Target, a bacterial FAD-binding FR-type domain-containing protein: MSSAAAAGNPWANPYLIQSATIVEKIREAEDIDTYRLRFVDEQVRRSYRFAAGQFNMVYLFGVGEVAISIVSDPDEPESLDHTIRVVGRVTKAIADLKPGDVLGIRGPFPERSSAQARGTLHEGF

Starting antibody Fv: VH: QVQLVQSGAEVKKPGASVKVSCKASGYTFTKRTINWVRQATGQGLEWMGWITPKRGRTGYAQKFQGRVTMTRNTSISTAYMELSSLRSEDTAVYYCARHYFDSDDSGFGYWGQGTTVTVSS VL: QSVLTQPPSVSAAPGQKVTISCSGSSSNIGDYEVSWYQQLPGTAPKLLIYDDNKRPSGIPDRFSGSKSGTSATLGITGLQTGDEADYYCGTYDDSFIIWWVFGGGTKLTVL

This is the structural model for those sequences.
């Protein structure tokens, strides 16, 4: 049972997936796009904070998740961007999405804690 | 013909920074990433990170996060890699590289000639 | 300490065949395409094989690549003294955020 639900802080449990809508898909290079995301839940959107060098797990339901660096400005935290190269099964599936489609986001995680993000550490991060 | 031409050799003291340039020609610079790879003497290849030149998005290998900055100047089709807080173990040949031009492929098909950076006290 | 393991050296006589292995895991070779690089002494690496088994223009067909499970293999037939070089495999790894990794390299000596 997550204590985050009792506290009302949507980011207290980093293993809780938050839905985000793709607002814009911006071509950066061949096979590389930036996904500009907006969290569906307003409280989540307003409370989300990250630091330079952090990453999220980007989750696509029924397919999987990948660890992707956050590339947007931490001083404007309501703007969440991920730049994703098409390299494997999960990222190929993400590349088929269009503006208006929904992704899952878990995080943010420190740049040195991918094991925690993938659940190799116990809950309560 | 795709060509990547790098700046000349550098000698630096520990604690300094170095900035290596990579001038690209023979393709649309903003359509393809530039990757940076280094190789210490007698050692293997080590990937450092990439930059997407159109908007300057970067991804860095964890080992270099916080010390490396990759930038570009699209008006002269040039990418840059800056490594700060240099140590003797940063002595290496630094390469820029680009993926092979066949759009369905992976792997680095085009390489600069390399830039030797020597960090000595 | 690369996540892609290559033998440190191999050798064979001119005209013979040699293979160079690259062993990885499901987080790299198992999920992503492998490429191979030749590095002659004092030169930049050169792409030999991409997309597991394809040759760029100009690479002779005596160089071949294959992959099975989490291992990849570079094959070289008709060895020439000019093939004496270091050889590297490379692919993506997703054990953390997705990024590129190279194998530790294999020195080929042509005796």
């Amino acid at each position: 049972m997550s204590s985050a639900a009792a506290a009302g802080n949507p980011w207290a449990n980093p293993y809780l997936i938050q839905s985000a809508t793709i607002v814009e898909k911006i071509r950066e290079a061949e096979d590389i796009d930036t996904y500009r995301l907006r969290f569906v839940d307003e409280q989540v959107r307003r409370s989300y904070r990250f630091a330079a060098g952090q990453f999220n797990m980007v989750y696509l339901f029924g397919v999987g998740e990948v660890a992707i660096s956050i590339v947007s400005d931490p001083d404007e935290p309501e703007s969440l961007d991920h730049t994703i190269r098409v390299v494997g099964r999960v990222t190929k599936a993400i590349a088929d999405l269009k503006p208006g489609d929904v992704l899952g986001i878990r995080g943010p995680f420190p740049e040195r804690s991918s094991a925690q993000a993938r659940g190799t550490l116990h809950e309560g991060f | 013909q795709v060509q990547l031409v790098q700046s000349g050799a550098e000698v630096k003291k520990p604690g300094a920074s170095v900035k290596v340039s990579c001038k690209a020609s023979g393709y649309t610079f903003t359509k393809r990433t530039i990757n940076w790879v280094r190789q210490a003497t007698g050692q293997g290849l080590e990937w450092m990170g990439w930059i997407t030149p159109k908007r300057g998005r970067t991804g860095y290998a964890q080992k270099f996060q916080g010390r490396v900055t990759m930038t570009r100047n699209t008006s002269i089709s040039t990418a840059y890699m800056e490594l700060s807080s240099l140590r003797s173990e940063d002595t290496a040949v630094y390469y820029c590289a680009r993926h092979y031009f066949d759009s369905d492929d992976s792997g680095f098909g085009y390489w600069g000639q390399g830039t030797t950076v020597t960090v000595s006290s | 300490q690369s996540v892609l393991t290559q033998p440190p050296s191999v050798s064979a006589a001119p005209g013979q065949k040699v293979t160079i292995s690259c062993s990885g895991s499901s987080s790299n070779i198992g999920d992503y395409e492998v490429s191979w690089y030749q590095q002659l002494p004092g030169t930049a690496p050169k792409l030999l094989i991409y997309d597991d088994n394809k040759r760029p223009s100009g690479i002779p067909d005596r160089f071949s690549g294959s992959k099975s499970g989490t291992s990849a293999t570079l094959g070289i037939t008709g060895l020439q003294t000019g093939d004496e070089a270091d050889y590297y495999c490379g692919t993506y790894d997703d054990s953390f955020i997705i990024w590129w990794v190279f194998g530790g390299g294999t020195k080929l000596t042509v005796l």

The site centred on target strands carrying E28, I32, F55, V66, A67 and R85, flanked by loop residues E30, V71, V87 and G88. In the starting design, heavy-chain R32, R55 and R57 paired with an acidic patch made of target E28, E30 and D81. Light-chain F96, I97 and I98 covered the hydrophobic surface around target F55, V66 and A67, while light-chain Y92 lay against target R85 and V87.

Numbering runs sequentially along each chain and follows no antibody scheme. All structures and outcomes here were computationally predicted, and none was tested by experiment.

## Mutant 1: heavy-chain 55 and light-chain 97

For heavy-chain R55->L + light-chain I97->L, the predicted binding outlook was likely neutral. Heavy-chain R55 had formed a salt bridge with target E28 and rested against I26, whereas leucine only touched E28. Light-chain L97 kept target F55 and A67 and added I68. Elsewhere, heavy-chain D104 and D105 gained salt bridges to target R85 and K92, respectively. Gains and losses may have cancelled, and the starting design remained the current lead.

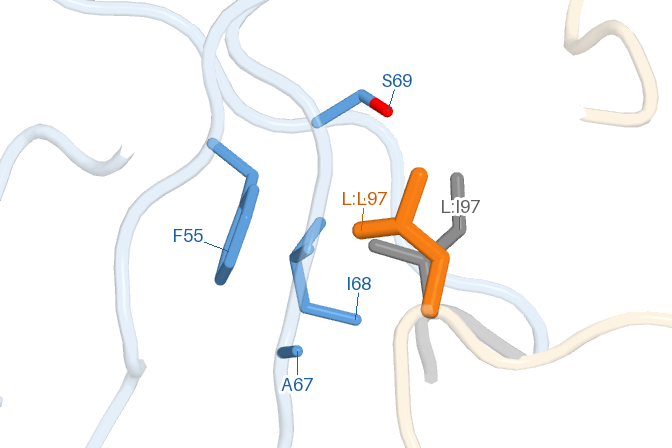
Light-chain I97->L, with the old side chain in gray, the new one in orange, and target F55, A67, I68 and S69 in blue. Dashes in these pictures mark polar contacts in a single prediction; the discussion ignores those that don't recur across predictions.

## Mutant 2: light-chain 96

After light-chain F96->T, the modelled interface was plausibly as stable as before. The phenyl ring had leaned on target F55, while the small, polar threonine only grazed A67. The binder shifted and heavy-chain H99 met target R85, which may have made up for the lost aromatic contact. The swap was not kept.

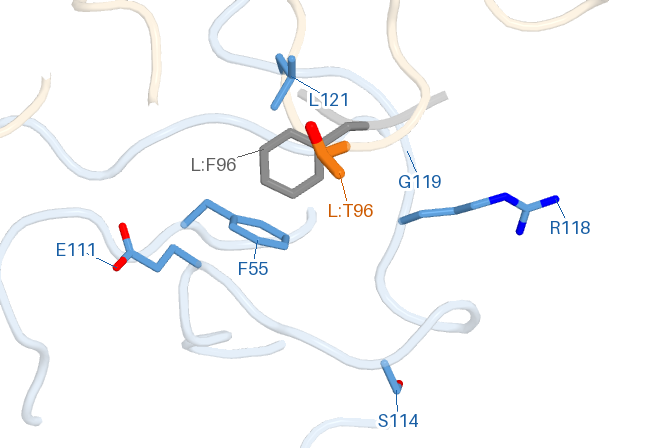
Light-chain F96->T, shown with target F55, E111, S114 and R118.

## Mutant 3: light-chain 92

In a word, the prediction for light-chain Y92->D was better. The tyrosine, in CDR-L3, had hydrogen-bonded to target R85. Aspartate formed a salt bridge there instead and still touched V87. As the binder repositioned, heavy-chain T33 lost its hydrogen bond to target R85, and heavy-chain R57 lost its packing against target V71. Giving R85 an opposite charge probably outweighed those losses. This mutant became the current lead.

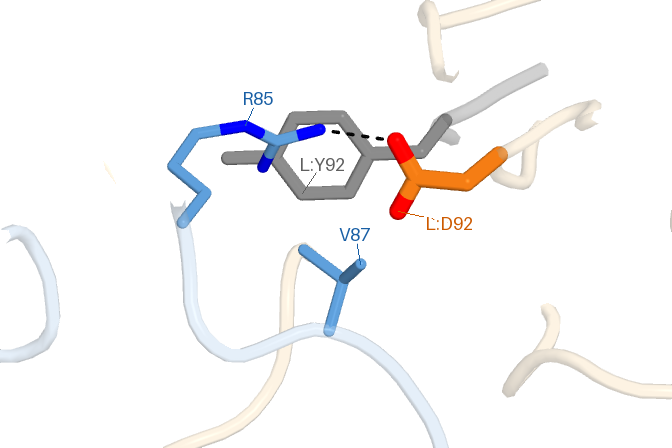
Light-chain Y92->D beside target R85 and V87.

## Mutant 4: light-chain 99

With light-chain W99->E, the binder was predicted to hold the target more tightly. The tryptophan had made no consistent target contact, and glutamate just reached R85. The pose moved again, bringing heavy-chain W50 against target R85 and taking heavy-chain Q62 away from target R112. Extra negative charge near R85 may have helped, though the direct contact was so faint that the new pose could matter as much. The swap was carried forward.

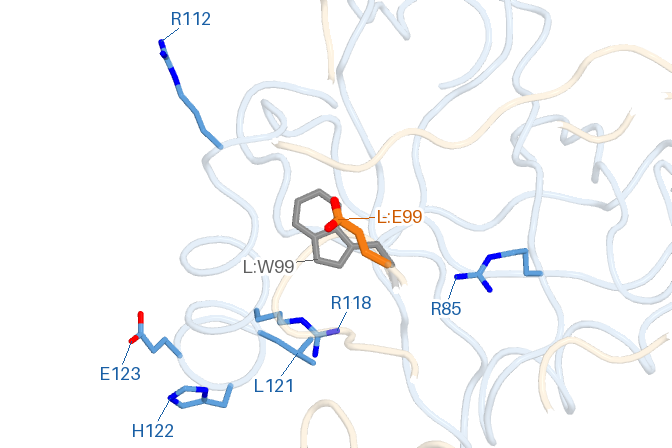
Light-chain W99->E, shown with target R85, R112, R118 and L121.

## Mutant 5: light-chain 31 and 96

The computed binding outlook for light-chain D31->L + F96->E was strongly negative. Light-chain D31 had brushed target G88, and leucine found no lasting partner. Light-chain F96 had sat against target F55 and E111, whereas glutamate only skimmed A67 and R118. A carboxylate may suit that aromatic and acidic neighbourhood poorly, since neutral threonine had been tolerated, but neither swap was tried alone. Both were dropped.

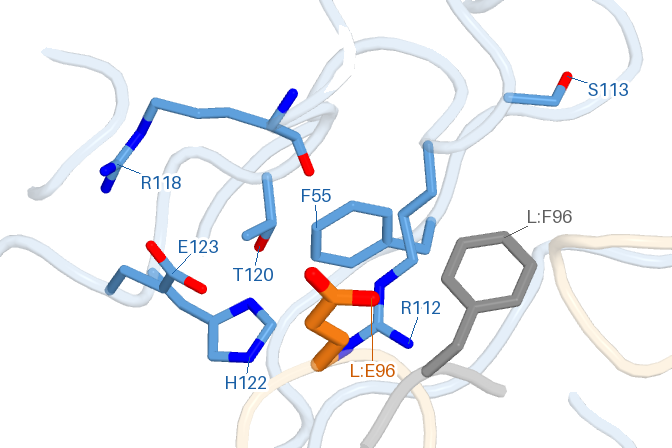
Light-chain F96->E, shown with target F55, R112, S113 and R118.

## Mutant 6: heavy-chain 104 and light-chain 92

After heavy-chain D104->Y + light-chain D92->M, the interface was predicted to be far less stable. In the current lead, both aspartates formed salt bridges with target R85 and touched V87. With both replaced by larger, uncharged residues, the binder could not be placed reliably, so there were no new contacts to read. Stripping R85 of these partners was a plausible cause, although the share of each swap was unknown. The current lead stood.

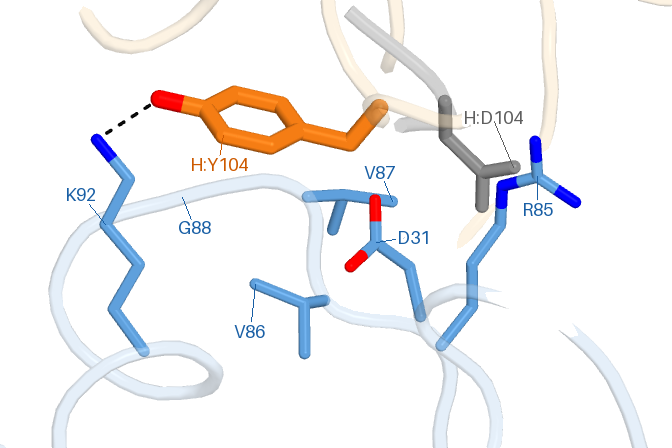
Heavy-chain D104->Y, shown with target D31, R85, V87 and K92.

## Mutant 7: heavy-chain 57

Summed up in a word, heavy-chain R57->M was computed to be better. The arginine, in CDR-H2, had made salt bridges to target E28 and D81 and a hydrogen bond to the V71 backbone, but it also sat close to the like charge of target R36. Methionine simply nestled against E28 and V71. Relief of that repulsion, together with a flexible nonpolar contact, may have been worth more than the polar bonds given up. The swap joined the current lead.

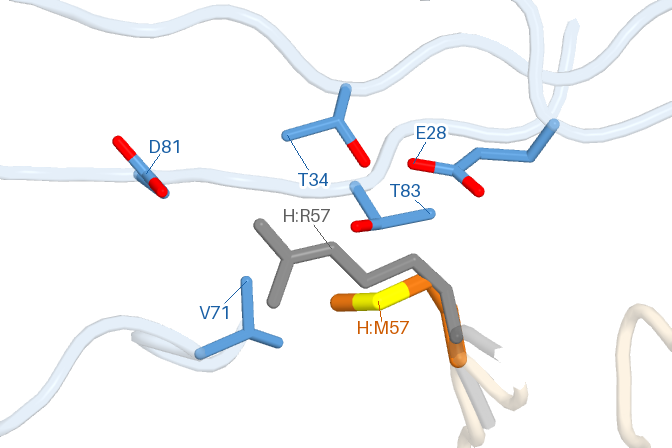
Heavy-chain R57->M among target E28, T34, V71, D81 and T83.

## Mutant 8: light-chain 96

As for light-chain F96->W, it was expected to bind about as well as the current lead. Phenylalanine had contacted target F55, R112 and R118, and tryptophan retained F55 and R112. The larger ring apparently fitted without adding anything useful, so F96 stayed.

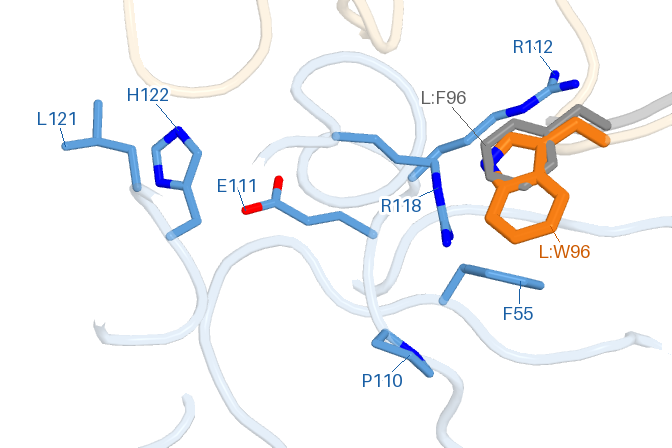
Light-chain F96->W, shown with target F55, E111, R112 and R118.

## Mutant 9: light-chain 92

Light-chain D92->Y had a sharply negative predicted binding outlook. The restored tyrosine touched target R85 and V87 but could not replace the aspartate's salt bridge, and heavy-chain W50 also lost contact with R85. Read alongside mutant 3, this single swap suggested that the position needed charge more than bulk. D92 was retained.

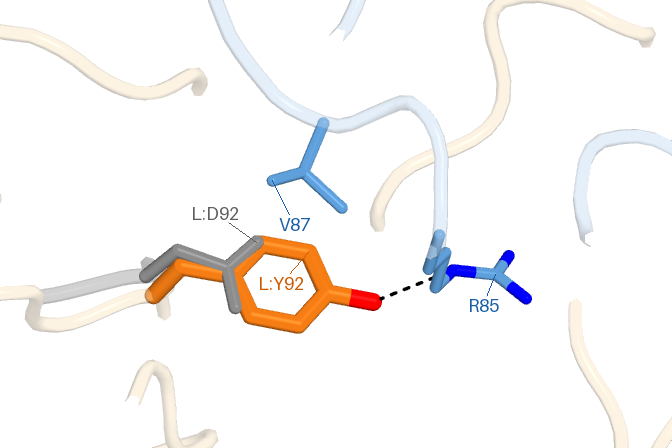
Light-chain D92->Y next to target R85 and V87.

## Mutant 10: heavy-chain 31

The modelled interface after heavy-chain K31->F was much less stable. Both residues made the same main-chain hydrogen bond from CDR-H1 to target E30. Elsewhere, heavy-chain W50 lost target I32, and heavy-chain Q62 picked up target E111. The local contacts did not explain so large a drop. Lysine's charge may have complemented the acidic patch from a distance, or the disturbance at W50 may have mattered. The swap was discarded.

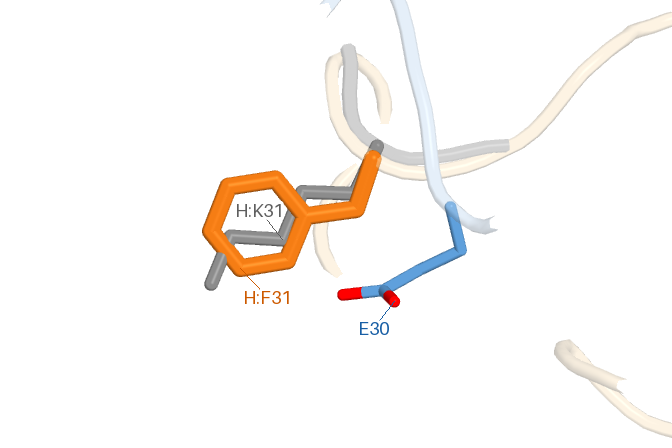
Heavy-chain K31->F beside target E30.

## Mutant 11: light-chain 92 and 96

The short verdict on light-chain D92->G + F96->N was far worse predicted binding. Light-chain D92 had paired with target R85 and touched V87, while light-chain F96 had lain against target F55, R112 and R118. No trustworthy bound arrangement emerged for the mutant. Loss of the salt bridge seemed the likelier cause given the earlier single swaps, but asparagine could have contributed. Neither swap was kept.

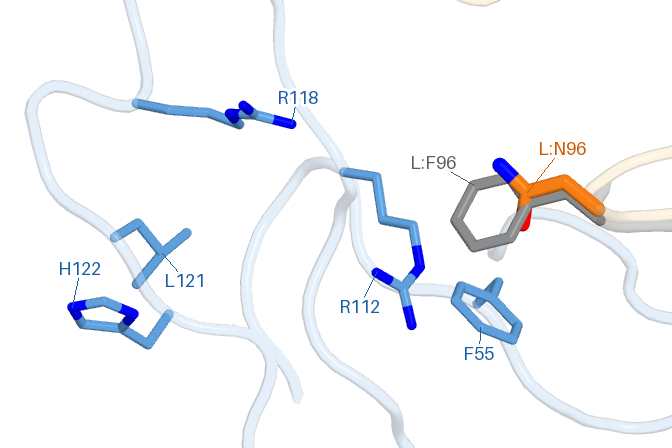
Light-chain F96->N, shown with target F55, R112 and R118.

## Mutant 12: heavy-chain 50

With heavy-chain W50->F, the binder was predicted to hold the target more loosely. The tryptophan had spanned target I32, T83 and R85, and the smaller ring no longer reached T83. Heavy-chain T52 lost target A29, light-chain I97 lost target A67, and heavy-chain D102 came near the like charge of target E30. The broad indole probably seated the binder better across these strands. W50 stayed.

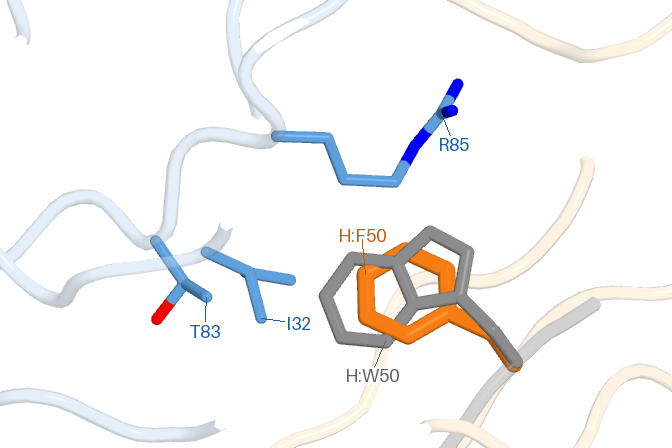
Heavy-chain W50->F, shown with target I32, T83 and R85.

## Mutant 13: heavy-chain 99 and light-chain 100

One word for the prediction on heavy-chain H99->G + light-chain W100->P would be better. Neither original residue had engaged the target consistently, nor did the glycine, but proline settled against target R85. Light-chain I97 lost its contact with target A67. Removing bulky side chains may have let the CDR3 loops fit more closely around R85, though neither swap could be credited separately. Both entered the current lead.

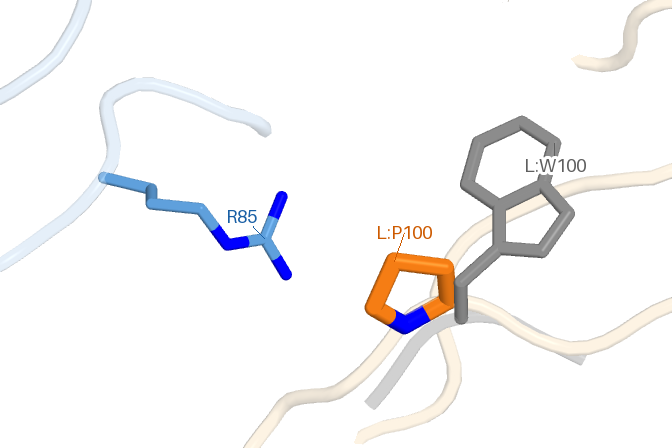
Light-chain W100->P beside target R85.

## Mutant 14: heavy-chain 104

Heavy-chain D104->G had a likely neutral binding outlook in the prediction. By this stage the aspartate no longer paired with target R85 and only grazed target D31. Glycine made a backbone hydrogen bond to that same residue, and heavy-chain R32 gained one to the backbone of target E30. The side chain appeared dispensable in this background, yet the new bonds brought no clear benefit. The current lead was unchanged.

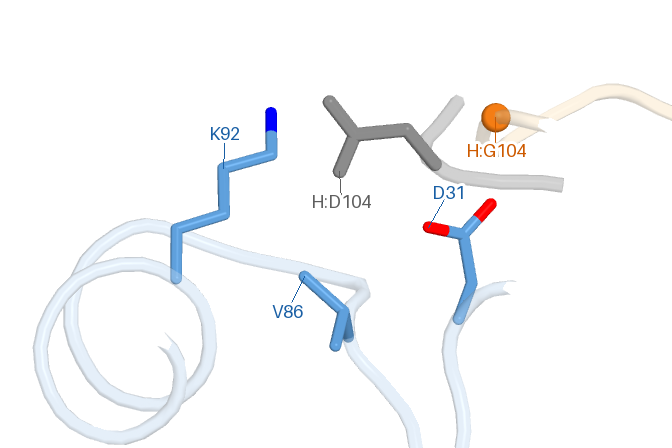
Heavy-chain D104->G, shown with target D31, V86 and K92.

## The best design

Mutant 13 ranked highest, far above the start, and its interface was predicted with confidence. It carried heavy-chain R57->M + H99->G and light-chain Y92->D + W99->E + W100->P.

Final sequence: VH: QVQLVQSGAEVKKPGASVKVSCKASGYTFTKRTINWVRQATGQGLEWMGWITPKRGMTGYAQKFQGRVTMTRNTSISTAYMELSSLRSEDTAVYYCARGYFDSDDSGFGYWGQGTTVTVSS VL: QSVLTQPPSVSAAPGQKVTISCSGSSSNIGDYEVSWYQQLPGTAPKLLIYDDNKRPSGIPDRFSGSKSGTSATLGITGLQTGDEADYYCGTDDDSFIIEPVFGGGTKLTVL

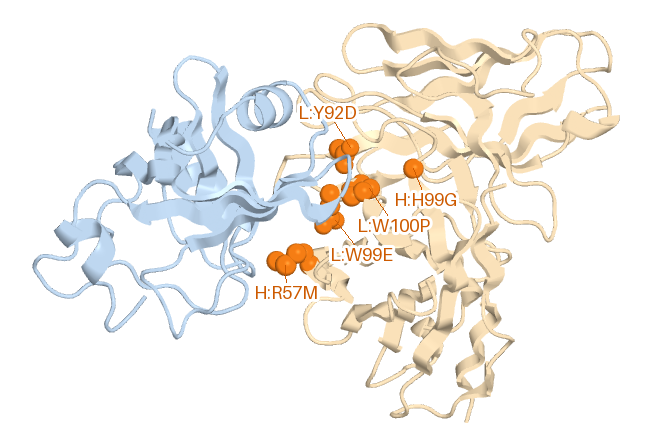
The whole final complex, with the target in pale blue, the binder in pale orange, and side chains that differ from the start as orange spheres.

## What this target wants

The predictions most clearly favored surrounding target R85 with opposite charge and close packing. Light-chain D92 supplied the salt bridge, and heavy-chain W50 laid a broad ring across target I32, T83 and R85. Glutamate was preferred to tryptophan at light-chain 99, and light-chain P100 was favored in combination with heavy-chain G99. Residues with no consistent target contact were therefore still worth varying.

Along the acidic patch, the favored design kept basic heavy-chain K31 and R32 by target E30 and heavy-chain R55 by target E28, although leucine was tolerated at 55 in a paired swap. At heavy-chain 57, near target R36, neutral methionine was preferred to arginine.

On the other side of the site, light-chain Y32, I97 and I98 covered target V87, F55 and V66, and light-chain E33 paired with target K92. Of these, only I97 was varied. The backbone of light-chain 94 to 96 hydrogen-bonded to target R118. Light-chain 96 accepted threonine or tryptophan, and heavy-chain 104 accepted glycine once it had left R85.

The predictions argued against removing the charge at light-chain 92, shrinking heavy-chain W50 to phenylalanine, or replacing heavy-chain K31 with phenylalanine. They also disfavored leucine at light-chain 31 combined with glutamate at light-chain 96.